# Notes on a Nanobody Interface with a DUF2283 Domain-Containing Protein

The target is a DUF2283 domain-containing protein from the DPANN group.

Target sequence: MLRKFNFDYDFENDSLFLFDPKSKSKASIELDDFIIDFNSHKEVSGIELLNASSFFKGVDLEGKTIDKQMLKGIQDCKIEITPKSNFIMIKFLLLFKSKKLLTTPVFIPTINEPSPAVAY

Starting nanobody, numbered sequentially along the chain as shown: QVQLVESGGGSVQAGGSLRLSCAASGNMSRLAVAGWFRQAPGKEREGVAALSASDGSTYYADSVKGRFTVSLDNAKNTVYLQMNSLKPEDTALYYCAAVYLIPSLDPYKQRYKQYWGQGTQVTVSA

A model of the two together, with the target as the first chain:
């Protein structure tokens, strides 16, 4: 399912934040530099990616072009979400001023995964 | 730390098969999700297949459905990708990724860490 989020790139801290202003976060998952927020219906309500330039540089093997300056120029950000029972696949679709579209798939475990260490 | 080592890549003619292996070693916690990505020259990285360790649910990219199968051998800590009916378009560097649970003191936050293998080349000739 393709969803359009509001987005903000914090140049000073190199973090990319995507959020749905109509959705209230209930719980979150931290996977490395990703923080994914979920609402009470277990739908994604927001995503924060820390060290964003490092992440996109690593997935764009042609693109030593992805740096903090390029991320500052993001014109649009969409997310394609493919849910599964115990994980989701998220694909970022970024449109830059130079009209390059970058897509990056990521697999995210979901909140309903059973674990005594994380379930309270 | 966890180390992931891929094997099983190589060259094959179209219509052939290969089986990739991704063996995990080190101080491992509970595996949550494991899977395979690929990147061809001049193309962006794409997810190929993934599997939940807890209930076996799977993801496959549309381009590989019906031809590729991901599986997990818990006893060997090894994830497999069986690739059948290979096409030249499947030529890529294939690498595995595995997501492990880590402790969290926050009742509203689950924490995970992802590890990557080094990649194994698959080349499919016409």

Both the structures and the binding effects described here are computed from models, and no experiment has yet tested them.

## CDR3 and CDR1 around target Pro109

The first mutant carries Tyr112His, in CDR3. It scores below the working design, which stays unchanged. Tyr112 lies against the target's Ile29, Leu31 and Pro109, while its backbone pairs by hydrogen bonds with the backbone of target Glu30 and Asp32. His112 keeps every one of these contacts in the model, so the contact pattern does not explain the drop. A likely factor is that histidine is smaller and more polar than tyrosine, which suits a largely nonpolar patch less well.

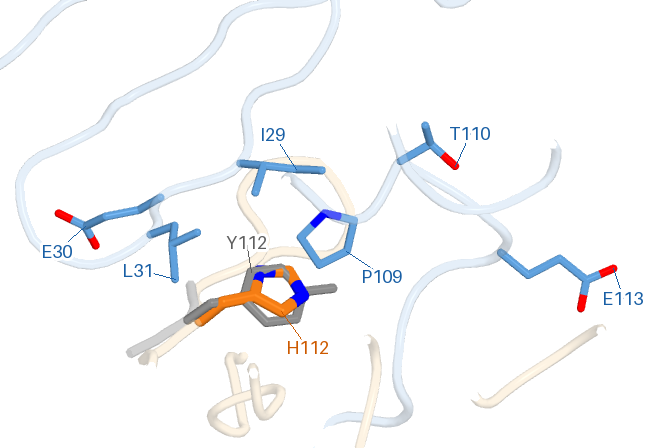
Tyr112His in close-up, with the old side chain in gray, the new one in orange and target residues including Ile29, Leu31 and Pro109 in blue. Throughout, dashed lines are the polar contacts of just the one model drawn; the discussion ignores those that don't recur across predictions.

The next mutant carries Val33Ile, in CDR1. It is predicted to bind more tightly than the working design and replaces it. Val33 touches target Phe87 and Pro109; Ile33 touches both and adds Phe107 and Ile108. The gain comes despite losses elsewhere: binder Arg30 gives up its salt bridge with target Glu113, Phe37 its contact with Pro105, and Ala50 its contact with Phe87. The probable reason is that isoleucine's extra carbon buries more nonpolar surface among these residues.

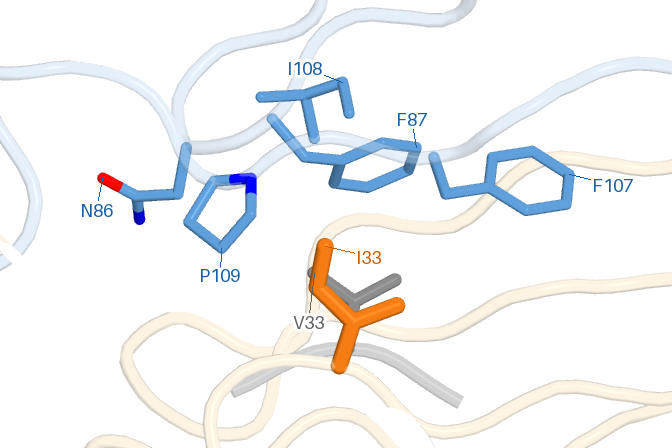
Val33Ile in close-up, with target residues Phe87, Phe107, Ile108 and Pro109.

One position earlier in CDR1, the mutation is Ala32Thr. The predicted effect is negative, and the working design keeps Ala32. The alanine sits against target Pro109, whereas Thr32 makes only slight contact with it. Binder Arg111 also loses its side-chain packing against target Glu30. Threonine brings a polar hydroxyl to a spot where the neighbor is a nonpolar proline, and that mismatch may be part of the cost.

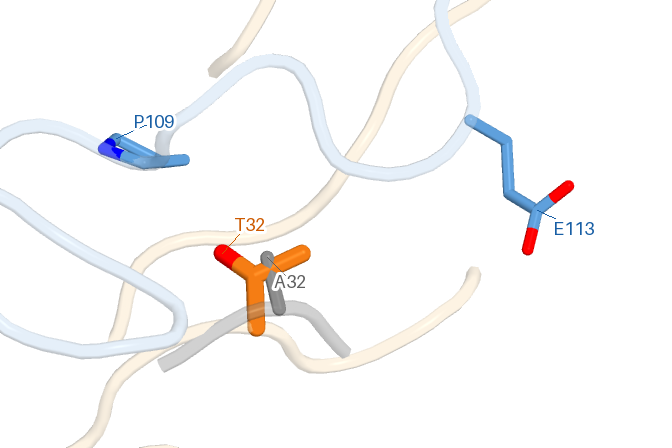
Ala32Thr in close-up, with target residues Pro109 and Glu113.

Back in CDR3, the mutation is Val99Leu. This mutant scores below the working design, so Val99 remains. Valine and leucine touch the same two target residues, Leu31 and Pro109, and the listed contacts therefore give no explanation. Leucine is the larger side chain and just as nonpolar, which suggests that extra size alone is not enough here and that the shape of the side chain may matter too.

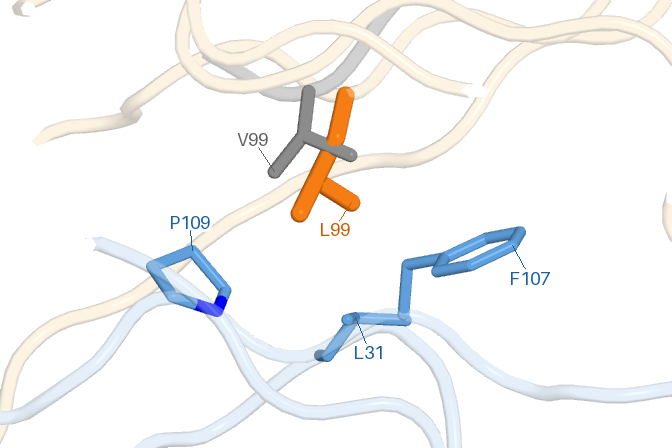
Val99Leu in close-up, with target residues Leu31, Phe107 and Pro109.

## CDR2 over Phe87 and Asn86

In CDR2, the mutation is Tyr59Asn. The mutant is predicted to bind much more weakly, and the working design keeps its tyrosine. Tyr59 spreads over target Lys84, Phe87, Met89 and Phe107. Asn59 reaches only Lys84 and Met89, losing both phenylalanines. Nearby, binder Ile33 drops its contact with Ile108, and Asp55 no longer rests against Asn86. The inference is straightforward: a small polar amide cannot replace a broad aromatic ring on a surface rich in nonpolar side chains.

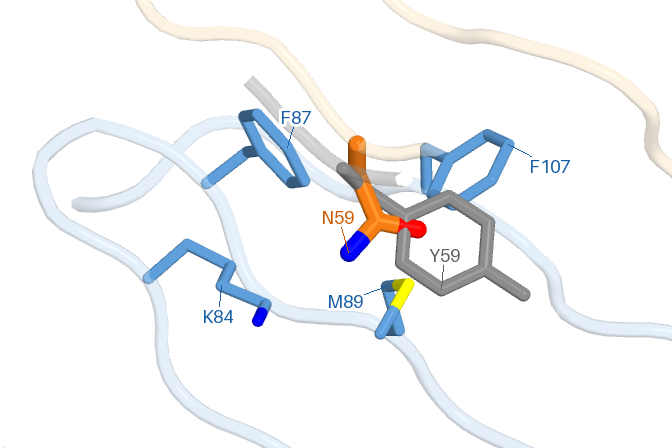
Tyr59Asn in close-up, with target residues Lys84, Phe87, Met89 and Phe107.

Also in CDR2, the mutation is Ser54Ala. It scores level with the working design, which is not replaced. Ser54 hydrogen-bonds to target Asn86; alanine has no hydroxyl, and Ala54 is left with only a light contact there. Meanwhile, the side chain of binder Gln110 gains a hydrogen bond to the backbone of target Glu113. The new bond may offset the lost one, or the serine's bond may contribute little in the first place; this mutant cannot tell the two apart.

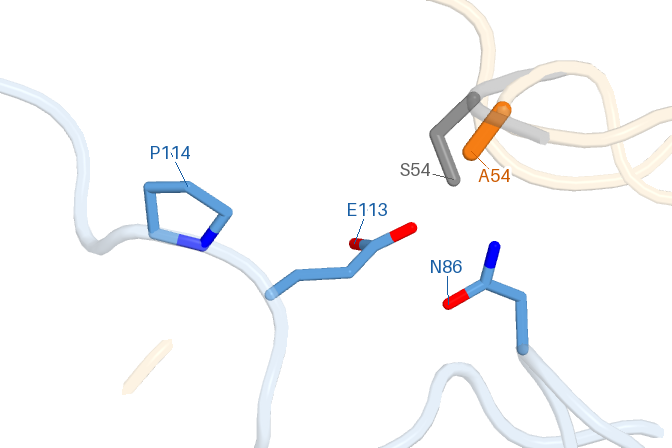
Ser54Ala in close-up, with target residues Asn86, Glu113 and Pro114.

## The CDR3 strand pairing and the aromatic contact in CDR2

Two CDR3 mutations come together in Tyr112Ile/Gln114Tyr. The predicted effect of the pair is negative, and neither is carried forward. Ile112 still touches target Ile29, Leu31 and Pro109, but its backbone pairs only with Glu30 and no longer with Asp32. Gln114 offers a backbone hydrogen bond to Asp32; Tyr114 gives that up, lies against Leu31 and Val106, and bonds through its side chain to the backbone of Phe107. Binder Phe37 and Arg45 also gain contact with Thr104. The new contacts evidently do not make up for the change, perhaps because backbone pairing beside Asp32 is lost, though the two mutations cannot be judged separately.

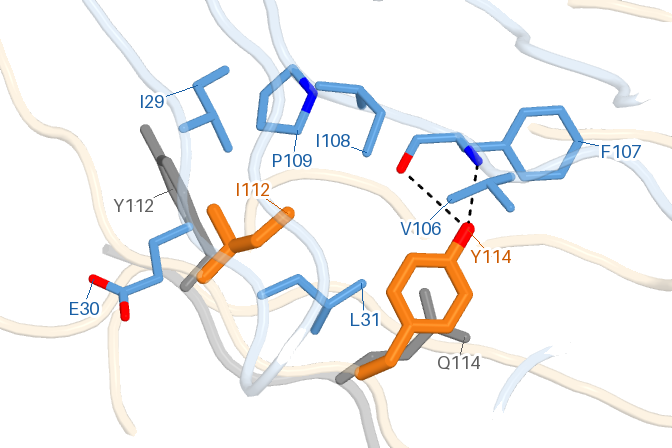
Tyr112Ile/Gln114Tyr in close-up, with target residues including Ile29, Leu31, Val106 and Pro109.

The next mutant joins CDR2 and CDR3 in Tyr59Trp/Val99Ile. It scores above the working design and becomes the new one. Trp59 keeps the tyrosine's contacts with target Lys84, Phe87, Met89 and Phe107 and adds Pro105. Ile99 keeps Leu31 but trades Pro109 for Phe107. Binder Arg45 loses a backbone hydrogen bond to Thr104. Tryptophan's larger aromatic surface plausibly helps, in line with the heavy cost of asparagine at the same position, but the gain belongs to the pair, since neither mutation is tested alone.

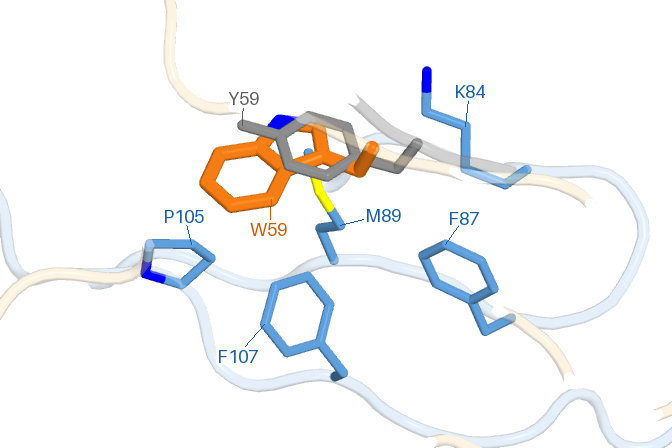
Tyr59Trp in close-up, with target residues Lys84, Phe87, Met89, Pro105 and Phe107.

## The outer reach of CDR3

Farther out on CDR3, the mutations are Leu101Phe/Lys113Arg. This mutant is predicted to bind more weakly, and the working design stands. Leu101 touches only target Pro116, while Phe101 covers Glu113, Pro114, Ser115 and Pro116. On the other side of the ledger, Lys113 forms a salt bridge with target Asp32, and Arg113 has only faint contact with Asp32 and Leu31. Losing that charge pairing may outweigh the added aromatic contact, although the pair does not show which change is responsible.

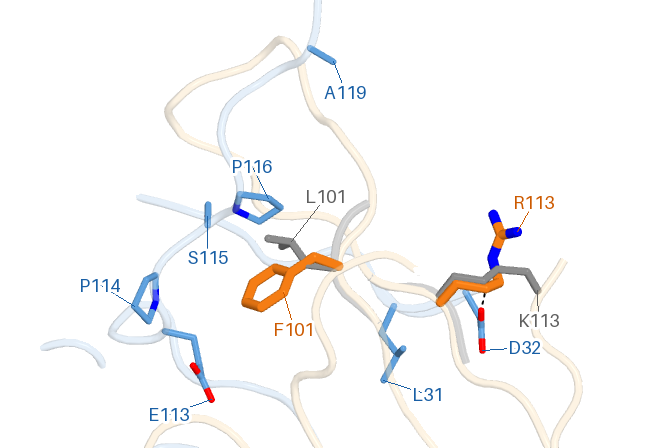
Leu101Phe/Lys113Arg in close-up, with target residues including Asp32, Glu113, Pro114 and Pro116.

Another double mutant carries Ser104Val/Tyr112Phe. Its score is about equal to that of the working design, which is retained. Ser104 lightly meets target Pro116 and Ala117, and Val104 keeps only the first. Phe112 holds on to Ile29, Pro109 and both backbone pairings, but loses Leu31. Binder Lys109 also loses its salt bridge with Glu30. Phenylalanine differs from tyrosine only by the missing hydroxyl, so the result hints that the ring matters more than that group, with the caveat that Ser104Val could be masking an effect.

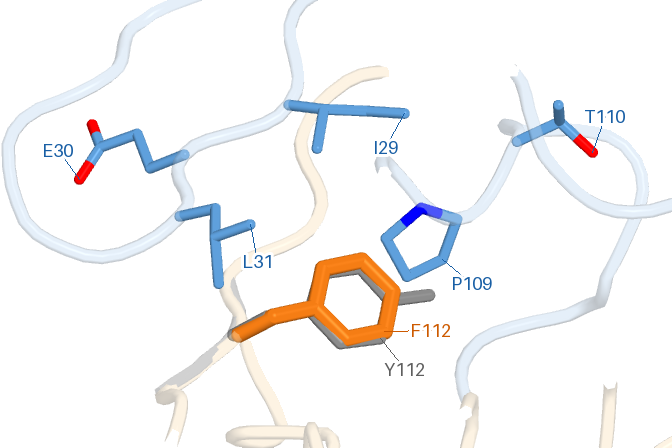
Tyr112Phe in close-up, with target residues including Ile29, Glu30, Leu31 and Pro109.

At position 99, now isoleucine, the mutation is Ile99Met. The mutant scores below the working design, and Ile99 stays. Isoleucine touches target Leu31 and Phe107; Met99 touches Leu31 and Pro109, and binder Tyr112 loses its own contact with Leu31. Methionine is nonpolar but unbranched and more flexible, which may make it a poorer fit. Like leucine earlier, it shows that being nonpolar is not sufficient here.

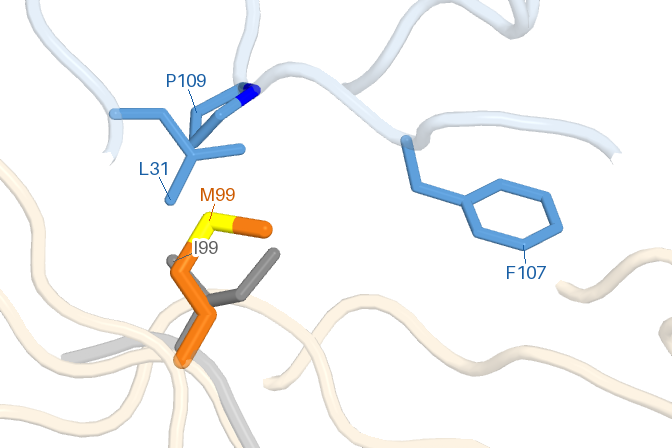
Ile99Met in close-up, with target residues Leu31, Phe107 and Pro109.

The next mutation is Gln110Leu. There is no clear predicted change, and the working design is kept. The backbone of Gln110 pairs with that of target Ser28 and Glu30, and its side chain rests on Ser115. Leu110 keeps the pairing with Glu30, loses the one with Ser28, and touches Ile29 and Pro116 instead. A plausible reading is that the new nonpolar contacts roughly balance the lost hydrogen bond.

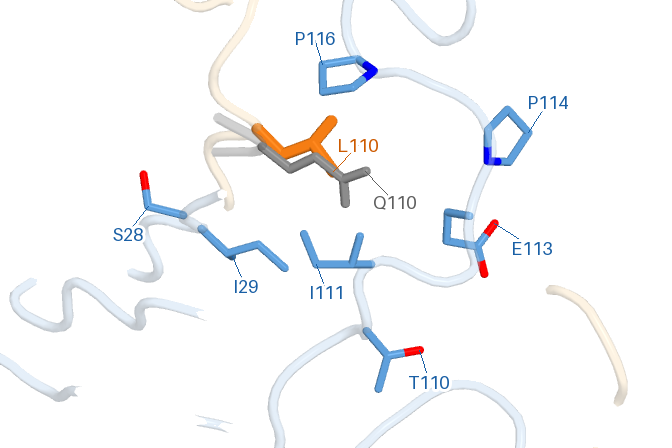
Gln110Leu in close-up, with target residues including Ser28, Ile29, Ser115's neighbors Pro114 and Pro116, and Glu113.

Position 112 returns with Tyr112Lys. The predicted effect is strongly negative, and Tyr112 remains in the working design. The tyrosine's contacts are the familiar ones: Ile29, Leu31 and Pro109 by side chain, Glu30 and Asp32 by backbone. With Lys112, the model does not settle on a reliable placement, so there are no new contacts to interpret. The likely problem is a flexible, charged side chain where the target presents mostly nonpolar surface.

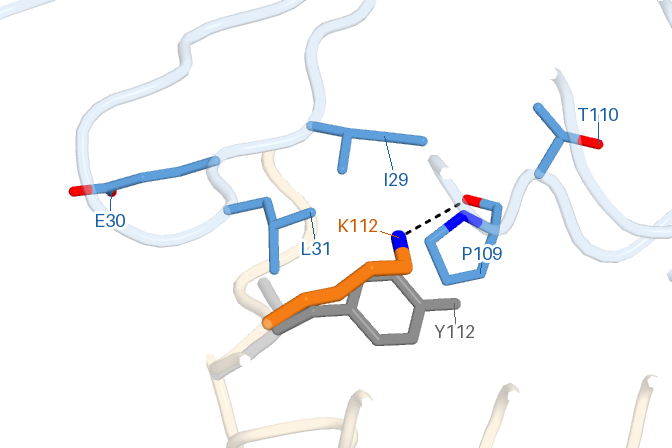
Tyr112Lys in close-up, with target residues including Ile29, Glu30, Leu31 and Pro109.

The outer part of CDR3 changes again in Leu101Lys/Ser104Gly. This mutant scores about the same as the working design and does not displace it. Both Leu101's contact with target Pro116 and Ser104's light touch on Pro116 and Ala117 disappear, with no lasting replacement. Binder Tyr108 gains contact with Ala27, while Lys109 loses its salt bridge with Glu30. These side-chain contacts probably contribute little, unless the two mutations have opposing effects.

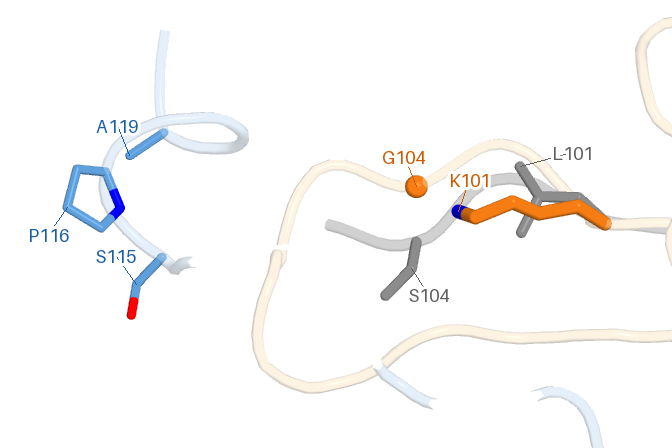
Leu101Lys/Ser104Gly in close-up, with target residues Ser115, Pro116 and Ala119.

## CDR1, CDR3 and CDR2 around the phenylalanines

CDR1 and CDR3 change together in Ile33Leu/Asp106Thr. The pair is predicted to bind more weakly, so both original residues stay. Leu33 keeps Phe87, Phe107 and Pro109 but loses Ile108. Neither Asp106 nor Thr106 has a steady target contact. Binder Leu101 and Gln110 gain contacts with the target's 111 to 115 stretch, without rescuing the score. Leucine and isoleucine are equal in size, so the shape of the side chain may matter at position 33, though a contribution from Asp106Thr cannot be excluded.

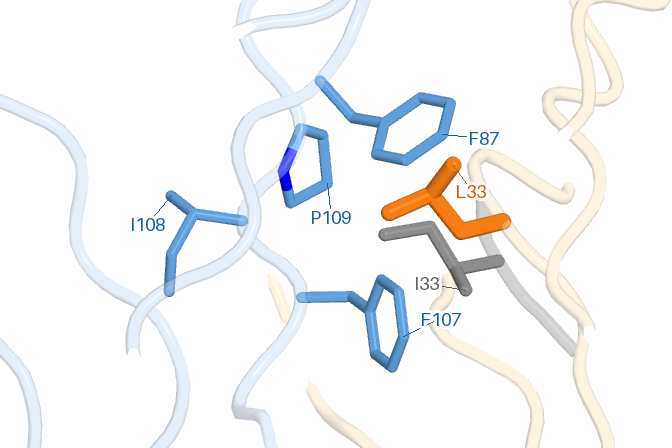
Ile33Leu in close-up, with target residues Phe87, Phe107, Ile108 and Pro109.

The next pair, both in CDR3, is Ser104Lys/Gln114Asn. Its predicted effect is negative, and the working design is unchanged. Lys104 loses the serine's light contacts with target Pro116 and Ala117. Asn114 preserves the backbone hydrogen bond to Asp32. The more striking loss is elsewhere: binder Lys109 and Arg111 both give up their salt bridges with target Glu30. Losing both charge pairings may explain the drop, but which mutation causes it is unclear.

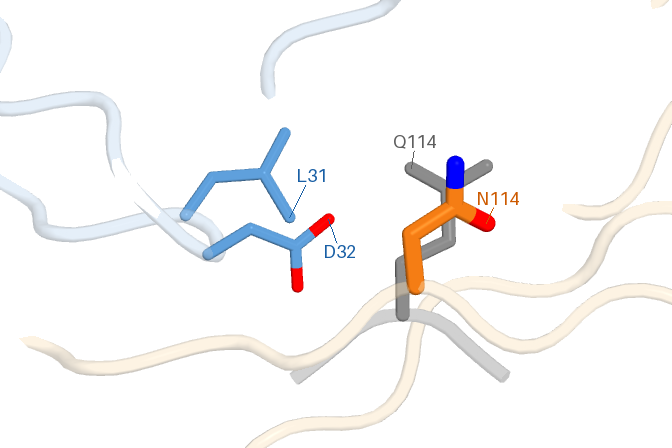
Gln114Asn in close-up, with target residues Leu31 and Asp32.

In CDR2, the mutation is Ala50Pro. This mutant scores above the working design and takes its place. Ala50 touches only target Phe107, while Pro50 touches Phe107 and Phe87. Binder Glu44 gains contact with Thr104, and the side chain of Gln110 gains a hydrogen bond to the backbone of Asn112. In exchange, Gly47 loses a backbone hydrogen bond to Thr104, and Ser52 its contact with Phe87. Proline's larger nonpolar surface beside two phenylalanines is a reasonable explanation.

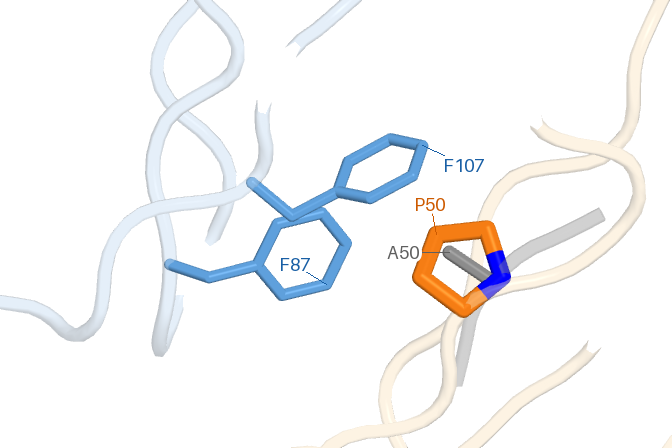
Ala50Pro in close-up, with target residues Phe87 and Phe107.

This last working design is the best overall. It combines Val33Ile, Ala50Pro, Tyr59Trp and Val99Ile, and is predicted to bind far more tightly than the starting nanobody.

Best design: QVQLVESGGGSVQAGGSLRLSCAASGNMSRLAIAGWFRQAPGKEREGVAPLSASDGSTWYADSVKGRFTVSLDNAKNTVYLQMNSLKPEDTALYYCAAIYLIPSLDPYKQRYKQYWGQGTQVTVSA

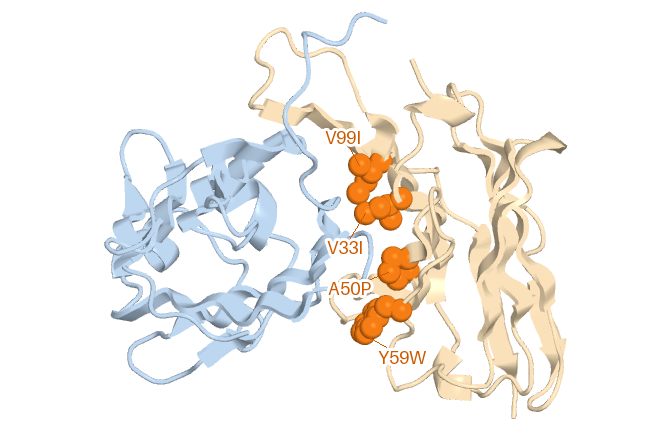
The whole complex, with the target in pale blue, the binder in pale orange and the side chains that differ from the start as orange spheres.

## What this target wants from a binder

The predictions favor a nonpolar center built around target Phe87, Phe107 and Pro109. Position 59 wants a broad aromatic: asparagine is very costly, and tryptophan appears in a mutant that gains, though alongside Val99Ile. Position 33 favors isoleucine over valine, and probably over leucine. Position 50 favors proline over alanine, and position 32 favors small, nonpolar alanine over threonine. Position 99 is selective: leucine falls below valine and methionine below isoleucine, while isoleucine's own advantage over valine is seen only together with Tyr59Trp.

Along the target strand from Ser28 to Asp32, position 112 favors an aromatic ring without charge. Tyrosine serves well, phenylalanine seems tolerable, histidine is worse and lysine much worse. The backbone pairing around it looks worth preserving, as do the positive charges of Lys109 and Arg111 facing target Glu30, although losing the Lys109 bridge alone does not always lower the score.

Positions 54 and 110 appear tolerant of the single changes tested. Positions 101 and 104 give mixed results, always in company with other mutations, so they support no firm rule. What the predictions advise against is clearest at the center: small polar groups in place of large aromatics, charge at position 112, and the assumption that any nonpolar side chain of similar size will do.